Reading an antibody interface through its substitutions

The target is the type I restriction enzyme specificity HsdS domain protein from Mycoplasma haemofelis: MSFSKETQDVRYLKFGDVCKIRSGTRFYPQFQTNSGFPIVRVKNIRDGQITTEGLSYCDPKNHNSAIIRQGDIVMARAGRTGVVGINLTGREFFFNENVFKLVPNRRFVTSRYLYLFLSRHQDIKTKLKG

The starting antibody Fv, with heavy (H:) and light (L:) chains each numbered sequentially, is: VH: QVQLQQSRAELARPGASVKMSCKASGYTFTDYAMQWVKQRPGQALEWIGYIIPLIGFTKNNQKFKDKATLTADKSSSTAYMQLSSLTSDDSAVYYCARIGAFVDYWGQGTTLTVSS VL: DIVLTQSPAILSVTPGDSVSLSCRASQSVEAALHWYQQRSHESPRLLITYATVRASGIPSRFSGNGSGTDFTLNINSVETEDFGMYFCQQDYSTPWTFGGGTKLEIK

Predicted complex (target, then binder):
């Protein structure tokens, strides 16, 4: 997703060339439950990773959301905007409208390199083996 | 059409090492994690750990940290588990399993017998 | 480690009976509790994921409920292919753990 033509040869064109964005879906309060399929929200993106405490849940029959798979990179759209995390949890998730899933353009980057690039000032001391 | 084909039964002596394989087909190997699970006869399942082949990340049950080493070969779509310093307690069926949101797939299991 | 305690250990029933199997976690796992079936000499098969969500291809006679620490698998009108072992599993926190199992056997 591009942001502006005037910044095309600066940072926003570079972002659009590197990856695409998949938006999450809105999860209305009446469809949230204590059980069912888990939903990642901005609060679940911490220390460059996805955390599994305090997830929201929904009946998946009432939602049509993309799924965060292993090794996928997500980014906060709201709140702590720009905070990124990689899914190392062994689990899969839906995600809400305040979280973007980043889909790397494989001609230019891998998921690992995209994650490191977007972290900017944080070297994740994880057991990533590439 | 998804299949996880595990290597054949192993017979080993105490102190030896064995390396089991789990060959995946029918899906993109690097899109999913692969876990390994131990089951001794008549007993519950024990989680050994998982590997994320896309990036080479592993997470092991601490109980198996010095026992099991998980690796993957992306070019052959094959996950491996090596068990070292074998004892009779390692005699079990070992499963690989790909875990998805609403469906999982399990290999047929590899039986390991460690005889004195 | 999160301990999952299943009860009863053995449940003897006649085809057509409806049964409930219990799984209790030593601490909250939220909804991260899954149910597996294992028939004799077979690999485990996922029945229920996230406490209440039926896995693909699982008959509607299977259902699950619960959250937090107390979970139930229900089988309405047991069929002959349902006999075997049933395990619960949590993936809330590593190490992931399984319950000790409930054996469902023919009376």
């Amino acid at each position: 997703m591009s942001f502006s033509k005037e910044t095309q040869d600066v940072r926003y064109l570079k972002f659009g060339d590197v990856c695409k964005i998949r938006s999450g879906t809105r999860f209305y309060p009446q469809f949230q439950t204590n059980s069912g399929f888990p939903i990642v929200r901005v609060k679940n993106i911490r220390d460059g990773q996805i955390t599994t405490e305090g997830l929201s849940y929904c009946d998946p029959k009432n939602h049509n959301s993309a799924i965060i798979r292993q090794g996928d990179i997500v980014m906060a759209r709201a709140g702590r905007t720009g905070v990124v995390g990689i899914n190392l949890t062994g689990r899969e998730f839906f995600f809400n409208e305040n979280v973007f899933k980043l889909v790397p353009n494989r001609r230019f980057v891998t998921s690992r390199y995209l994650y490191l690039f977007l972290s900017r000032h944080q070297d994740i001391k994880t057991k990533l083996k590439g | 059409q998804v299949q996880l084909q595990q290597s054949r039964a192993e017979l080993a002596r105490p102190g030896a090492s064995v390396k089991m394989s789990c060959k995946a087909s029918g899906y993109t190997f690097t899109d999913y994690a692969m876990q390994w699970v131990k089951q001794r006869p008549g007993q519950a399942l024990e989680w050994i750990g998982y590997i994320i082949p896309l990036i080479g990340f592993t997470k092991n049950n601490q109980k198996f940290k010095d026992k099991a080493t998980l690796t993957a070969d992306k070019s052959s779509s094959t996950a491996y588990m090596q068990l070292s310093s074998l004892t009779s307690d390692d005699s079990a069926v070992y499963y690989c399993a790909r875990i998805g949101a609403f469906v999982d797939y399990w290999g047929q299991g590899t039986t390991l017998t460690v005889s004195s | 480690d999160i301990v999952l305690t299943q009860s009863p250990a053995i449940l003897s029933v006649t085809p057509g009976d409806s049964v409930s199997l219990s799984c209790r976690a030593s601490q909250s796992v939220e909804a991260a509790l899954h149910w597996y079936q294992q028939r004799s000499h077979e690999s485990p098969r996922l029945l229920i994921t996230y406490a209440t969500v039926r896995a693909s291809g699982i008959p509607s006679r299977f259902s699950g409920n619960g959250s937090g620490t107390d979970f139930t698998l229900n089988i309405n009108s047991v069929e002959t292919e349902d006999f075997g072992m049933y395990f619960c599993q949590q993936d809330y926190s590593t190490p992931w753990t399984f319950g000790g199992g409930t054996k469902l056997e023919i009376k």

Every structure and binding outcome here is a computed prediction, not a measurement.

Q: What do H:Y32F, H:I52A, L:A31G and L:Y92F do together? In the starting design, our baseline, H:Tyr32 hydrogen-bonds to target Arg69, and H:Ile52 rests against target Gln70 and Leu88. L:Ala31 touches target Ser35 and Tyr57, while L:Tyr92 contacts target Thr52 and Glu53.

A: Predicted affinity falls sharply, and no reliable binding arrangement emerges. Each substitution trims a side chain, so the combined loss of contact may be too much, but none can be singled out.

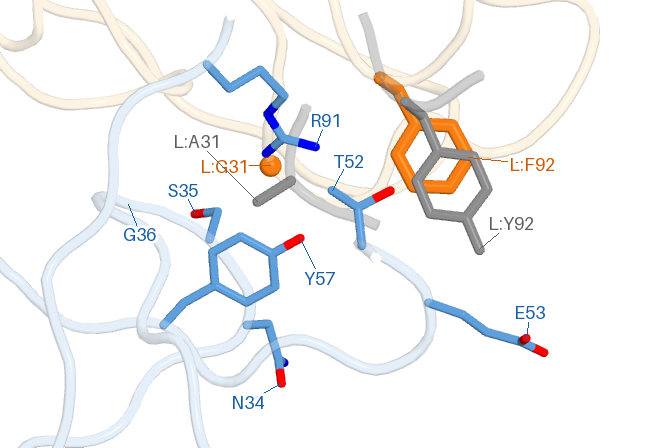
L:A31G and L:Y92F near target Ser35, Thr52, Glu53 and Tyr57, with old side chains gray, new ones orange and target residues blue. Here and below, any dashes link polar atoms that lie close in one sampled model; only those that persist from model to model count as bonds in the text.

Q: How do H:G100Y and H:F102L fare in CDR-H3? H:Gly100 only grazes target Glu92, whereas H:Phe102 lies against target Phe37 and Pro60.

A: Computed binding goes down. The new tyrosine merely brushes target Arg69 and Glu92, and the leucine keeps just a faint contact with Phe37. Weaker coverage of this hydrophobic patch is a plausible cause, though replacing the flexible glycine could also matter.

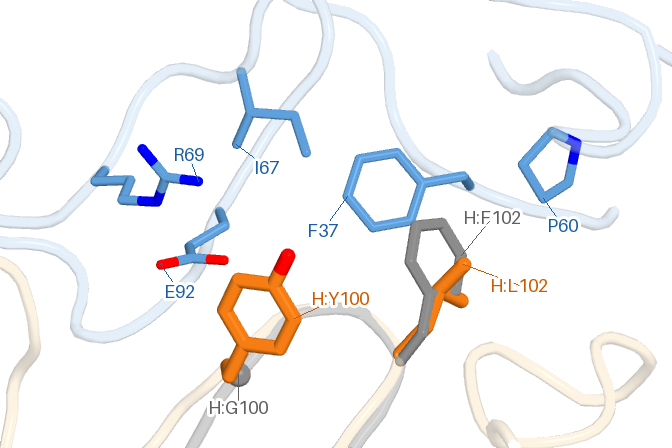
H:G100Y and H:F102L with target Phe37, Pro60, Arg69 and Glu92.

Q: What about H:I52N with L:Y92A? H:Ile52 spans target Gln70 and Leu88. L:Tyr92 packs against target Glu53, and its backbone hydrogen-bonds to target Thr52.

A: The calculation disfavors the pair. H:Asn52 gains a hydrogen bond to the Gln70 backbone but gives up Leu88, and L:Ala92 hardly reaches the target. The new polar bond probably cannot repay the packing lost at the two sites.

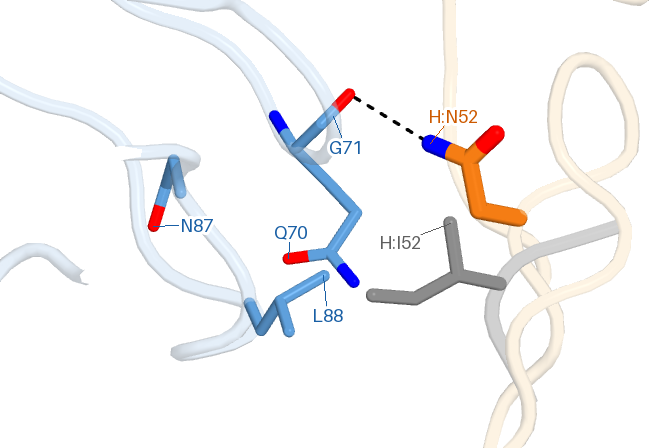
H:I52N beside target Gln70, Gly71, Asn87 and Leu88.

Q: What happens with H:Y50V alone? This CDR-H2 tyrosine hydrogen-bonds to the backbone of target Leu88 and lies along Thr89 and Gly90.

A: The substitution is predicted to be severely damaging. Valine makes no lasting contact with the target. This loop, with its exposed backbone, appears to need the tyrosine's reach, flat ring and hydroxyl, all of which valine lacks.

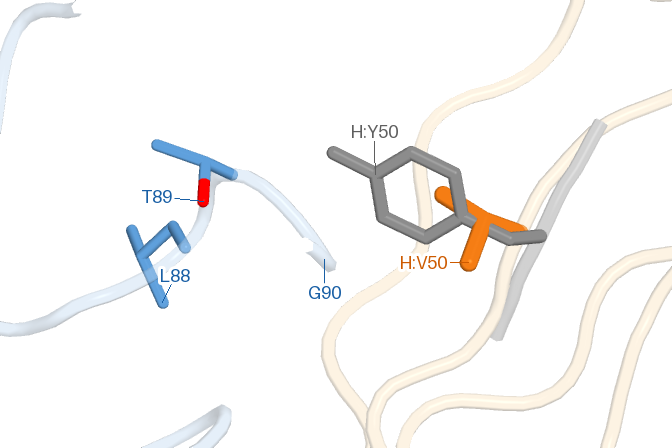
H:Y50V next to target Leu88, Thr89 and Gly90.

Q: And H:G56H, in the same CDR? H:Gly56 has no persistent contact with the target.

A: Computed binding is essentially unchanged, and the baseline stands. Histidine finds no steady partner either, so the position probably lies outside the working interface.

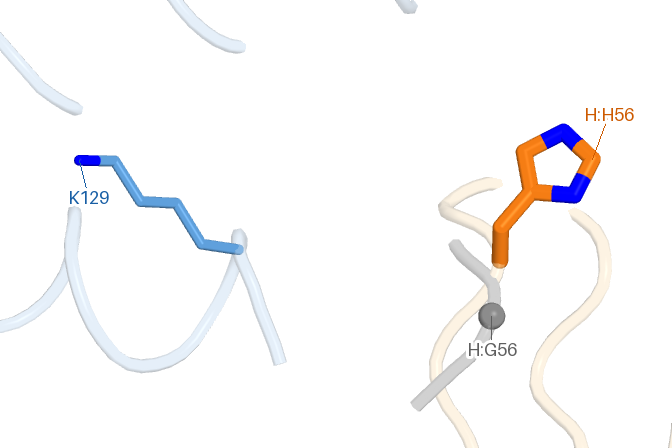
H:G56H shown with target Lys129.

Q: What comes of combining H:I55N, H:T58D, L:Y50V and L:D91Y? H:Ile55 skims target Ile86, Leu88 and Arg112, while H:Thr58 has no stable contact. L:Tyr50 covers target Gly36, Phe37 and Pro38, and L:Asp91 forms a salt bridge with target Arg91.

A: The predicted effect is strongly negative, and the model cannot place the antibody with confidence. Losing the broad L:Tyr50 ring is one suspect, and crowding from the new L:Tyr91 is another, but this mutant cannot separate the causes.

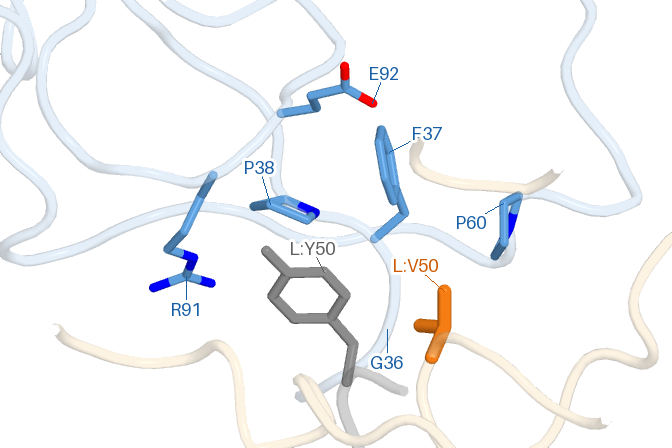
L:Y50V among target Gly36, Phe37, Pro38 and Pro60.

Q: What does L:A31L do? This CDR-L1 alanine sets its methyl group against target Ser35 and Tyr57.

A: Predicted affinity falls. Leucine keeps those contacts and adds target Asn34, but its neighbors suffer: L:Glu30 stops packing against Tyr57, and L:Tyr50 loses both its packing and its backbone hydrogen bond with target Gly36. The larger side chain seems to wedge the surfaces apart.

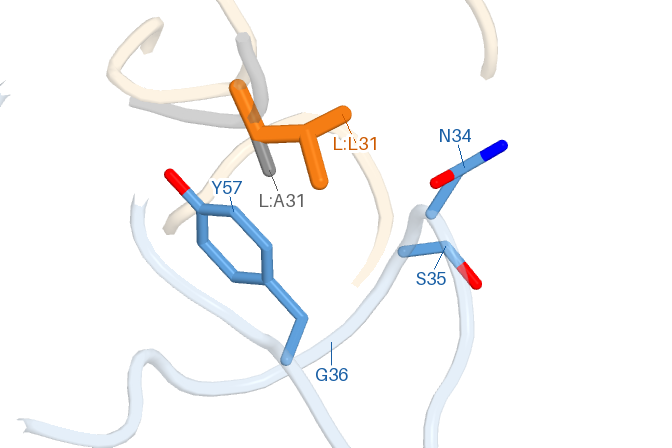
L:A31L with target Asn34, Ser35, Gly36 and Tyr57.

Q: How does H:F102M fare? The phenylalanine ring sits on target Phe37 and Pro60.

A: It is predicted to be tolerated, with no clear gain, so the baseline keeps phenylalanine. Methionine reaches both residues, although L:Tyr92 loses its hold on target Thr52 and Glu53. The patch apparently accepts a long, flexible hydrophobic chain in place of a ring.

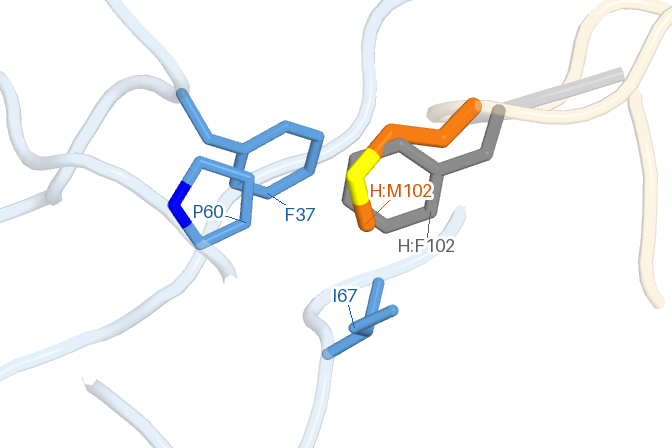
H:F102M beside target Phe37, Pro60 and Ile67.

Q: What is the effect of L:V53Y in CDR-L2? L:Val53 touches target Gly36 and Pro60.

A: Predicted affinity stays about level, and the baseline is retained. Tyrosine adds target Asp59 to those contacts, but hydrogen bonds from H:Tyr32, L:Tyr50 and L:Tyr92 to the target disappear. The local gain may be offset by small shifts elsewhere.

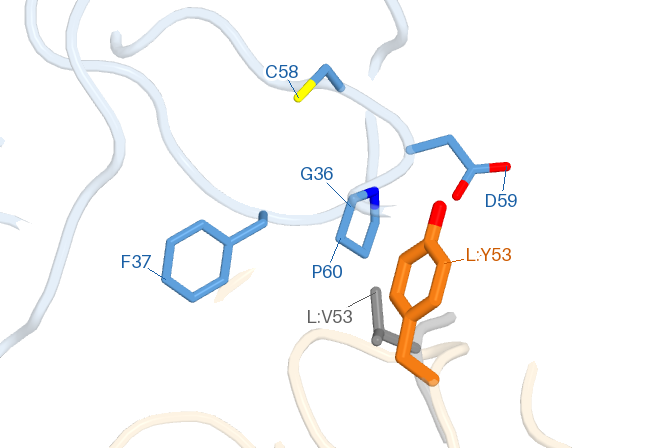
L:V53Y near target Gly36, Asp59 and Pro60.

Q: And L:V53L, replacing that same valine against target Gly36 and Pro60?

A: This mutant is favored by the calculation and becomes the baseline. Leucine keeps both contacts and extends to target Phe37, while L:Arg54 no longer sits close to the similarly charged target Lys61. Leucine likely fills the hydrophobic patch better than valine, without the disturbance that accompanies tyrosine.

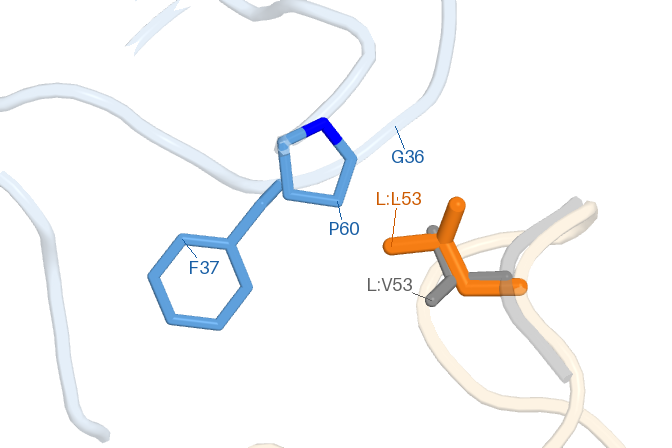
L:V53L with target Gly36, Phe37 and Pro60.

Q: What follows from adding H:T30F, H:V103K, L:A51I and L:D91T? H:Thr30 lightly touches target Arg106, as L:Ala51 does target Ser35, and H:Val103 has no regular partner on the target. L:Asp91 holds target Arg91 through packing, a salt bridge and a backbone hydrogen bond.

A: Computed binding goes up, and all four substitutions join the baseline. H:Phe30 now packs against Arg106, a pairing that suits an aromatic ring, and L:Ile51 settles against Ser35. H:Lys103 stays clear of the target. L:Thr91 keeps only the backbone bond, so the salt bridge is dispensable in this setting. The added packing may explain the gain, but no single substitution can claim it.

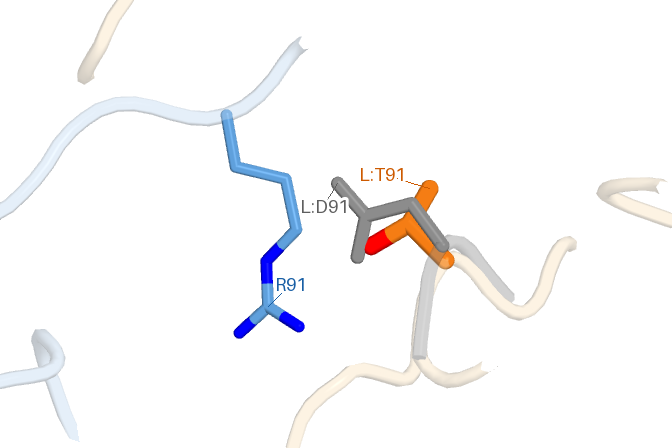
L:D91T next to target Arg91.

Q: How do H:Y50A, H:L54F, H:G100N and L:A31P behave together? H:Tyr50 now hydrogen-bonds along the target backbone from Leu88 to Gly90. H:Leu54 touches target Gly71, H:Gly100 grazes target Glu92, and L:Ala31 meets target Tyr57.

A: The calculation heavily disfavors this mutant and finds no convincing complex. Since H:Y50V was so costly in the prediction, removing that tyrosine may be enough to explain it, though the other substitutions could contribute.

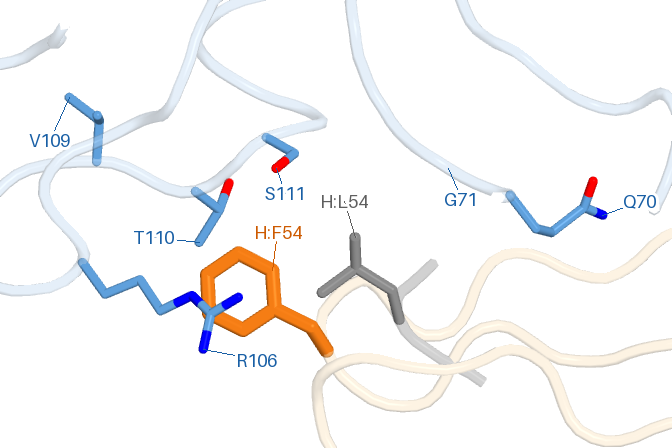
H:L54F near target Gln70, Gly71, Arg106 and Ser111.

Q: What about H:D31N and H:Y32K in CDR-H1? H:Asp31 makes only glancing contact with target Arg69, Gln70 and Arg106. H:Tyr32 leans on Arg69 and hydrogen-bonds to it.

A: The pair is predicted to be advantageous and is carried into the baseline. H:Asn31 packs against Arg69 and forms a backbone-to-backbone hydrogen bond with Gln70, while light-chain packing on target Ser35 and Tyr57 increases. H:Lys32 still lies against Arg69, despite their like charges. Charge would argue against both substitutions, so a better-seated loop is the likelier explanation, with their separate roles unresolved.

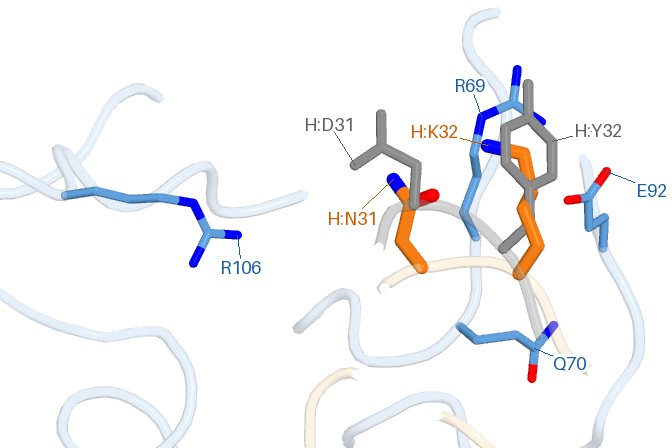
H:D31N and H:Y32K with target Arg69, Gln70, Glu92 and Arg106.

Q: What results from H:N31F, H:Y50N, H:L54Y and L:Y50V? H:Asn31 contacts target Arg69 and Gln70, H:Tyr50 follows the target's Leu88 to Gly90 loop, and H:Leu54 touches target Gly71. L:Tyr50 spans target Gly36 to Pro38 and Tyr57, and hydrogen-bonds to target Arg91.

A: Predicted affinity falls, and the antibody docks differently. H:Phe31 meets target Ile73, Pro104 and Leu114, H:Tyr54 meets target Leu118, and H:Asn50 scarcely touches Gln70. L:Val50 lands on target Phe37, Pro60 and Ile67. Losing both tyrosines plausibly releases the original pose, and the new hydrophobic contacts do not appear to compensate.

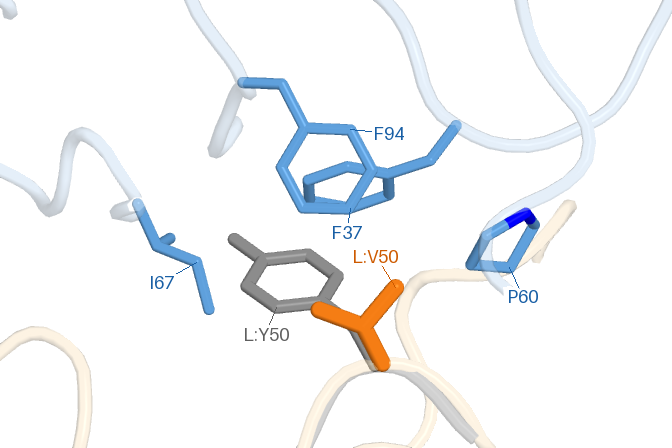
L:Y50V with target Phe37, Pro60, Ile67 and Phe94, the baseline binder overlaid on the mutant's pose.

The best design carries H:T30F, H:D31N, H:Y32K, H:V103K, L:A51I, L:V53L and L:D91T. The calculation strongly favors it over the start and models its interface confidently. Its sequence is: VH: QVQLQQSRAELARPGASVKMSCKASGYTFFNKAMQWVKQRPGQALEWIGYIIPLIGFTKNNQKFKDKATLTADKSSSTAYMQLSSLTSDDSAVYYCARIGAFKDYWGQGTTLTVSS VL: DIVLTQSPAILSVTPGDSVSLSCRASQSVEAALHWYQQRSHESPRLLITYITLRASGIPSRFSGNGSGTDFTLNINSVETEDFGMYFCQQTYSTPWTFGGGTKLEIK

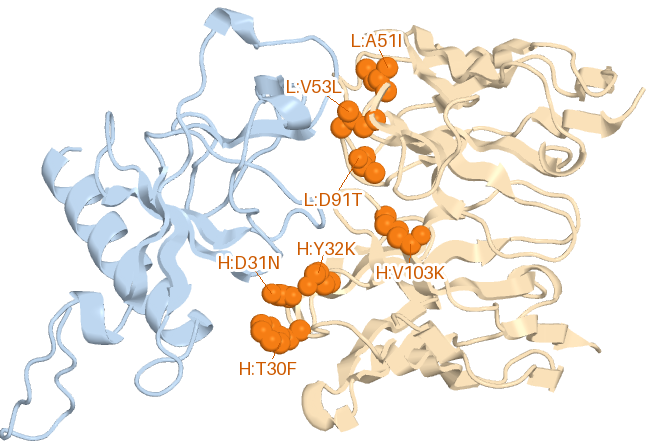
The final complex, with the target pale blue, the binder pale orange and side chains that differ from the start as orange spheres.

For this target, the predictions favor keeping H:Tyr50 against the Leu88 to Gly90 backbone. L:Tyr50 over target Gly36 to Pro38 also looks important, though it was never changed alone. The target's Phe37 and Pro60 patch suits hydrophobic side chains: phenylalanine or methionine at H:102, and leucine at L:53.

With less certainty, since these changed only in groups, the predictions favor H:Ile52 near target Leu88, H:Phe30 on target Arg106, H:Asn31 and H:Lys32 at target Arg69 and Gln70, and L:Ile51 on target Ser35. They argue against bulk at L:31, where alanine fits, and against shrinking either position-50 tyrosine. Throughout, close packing that leaves neighboring contacts intact appears to count for more than matching charges.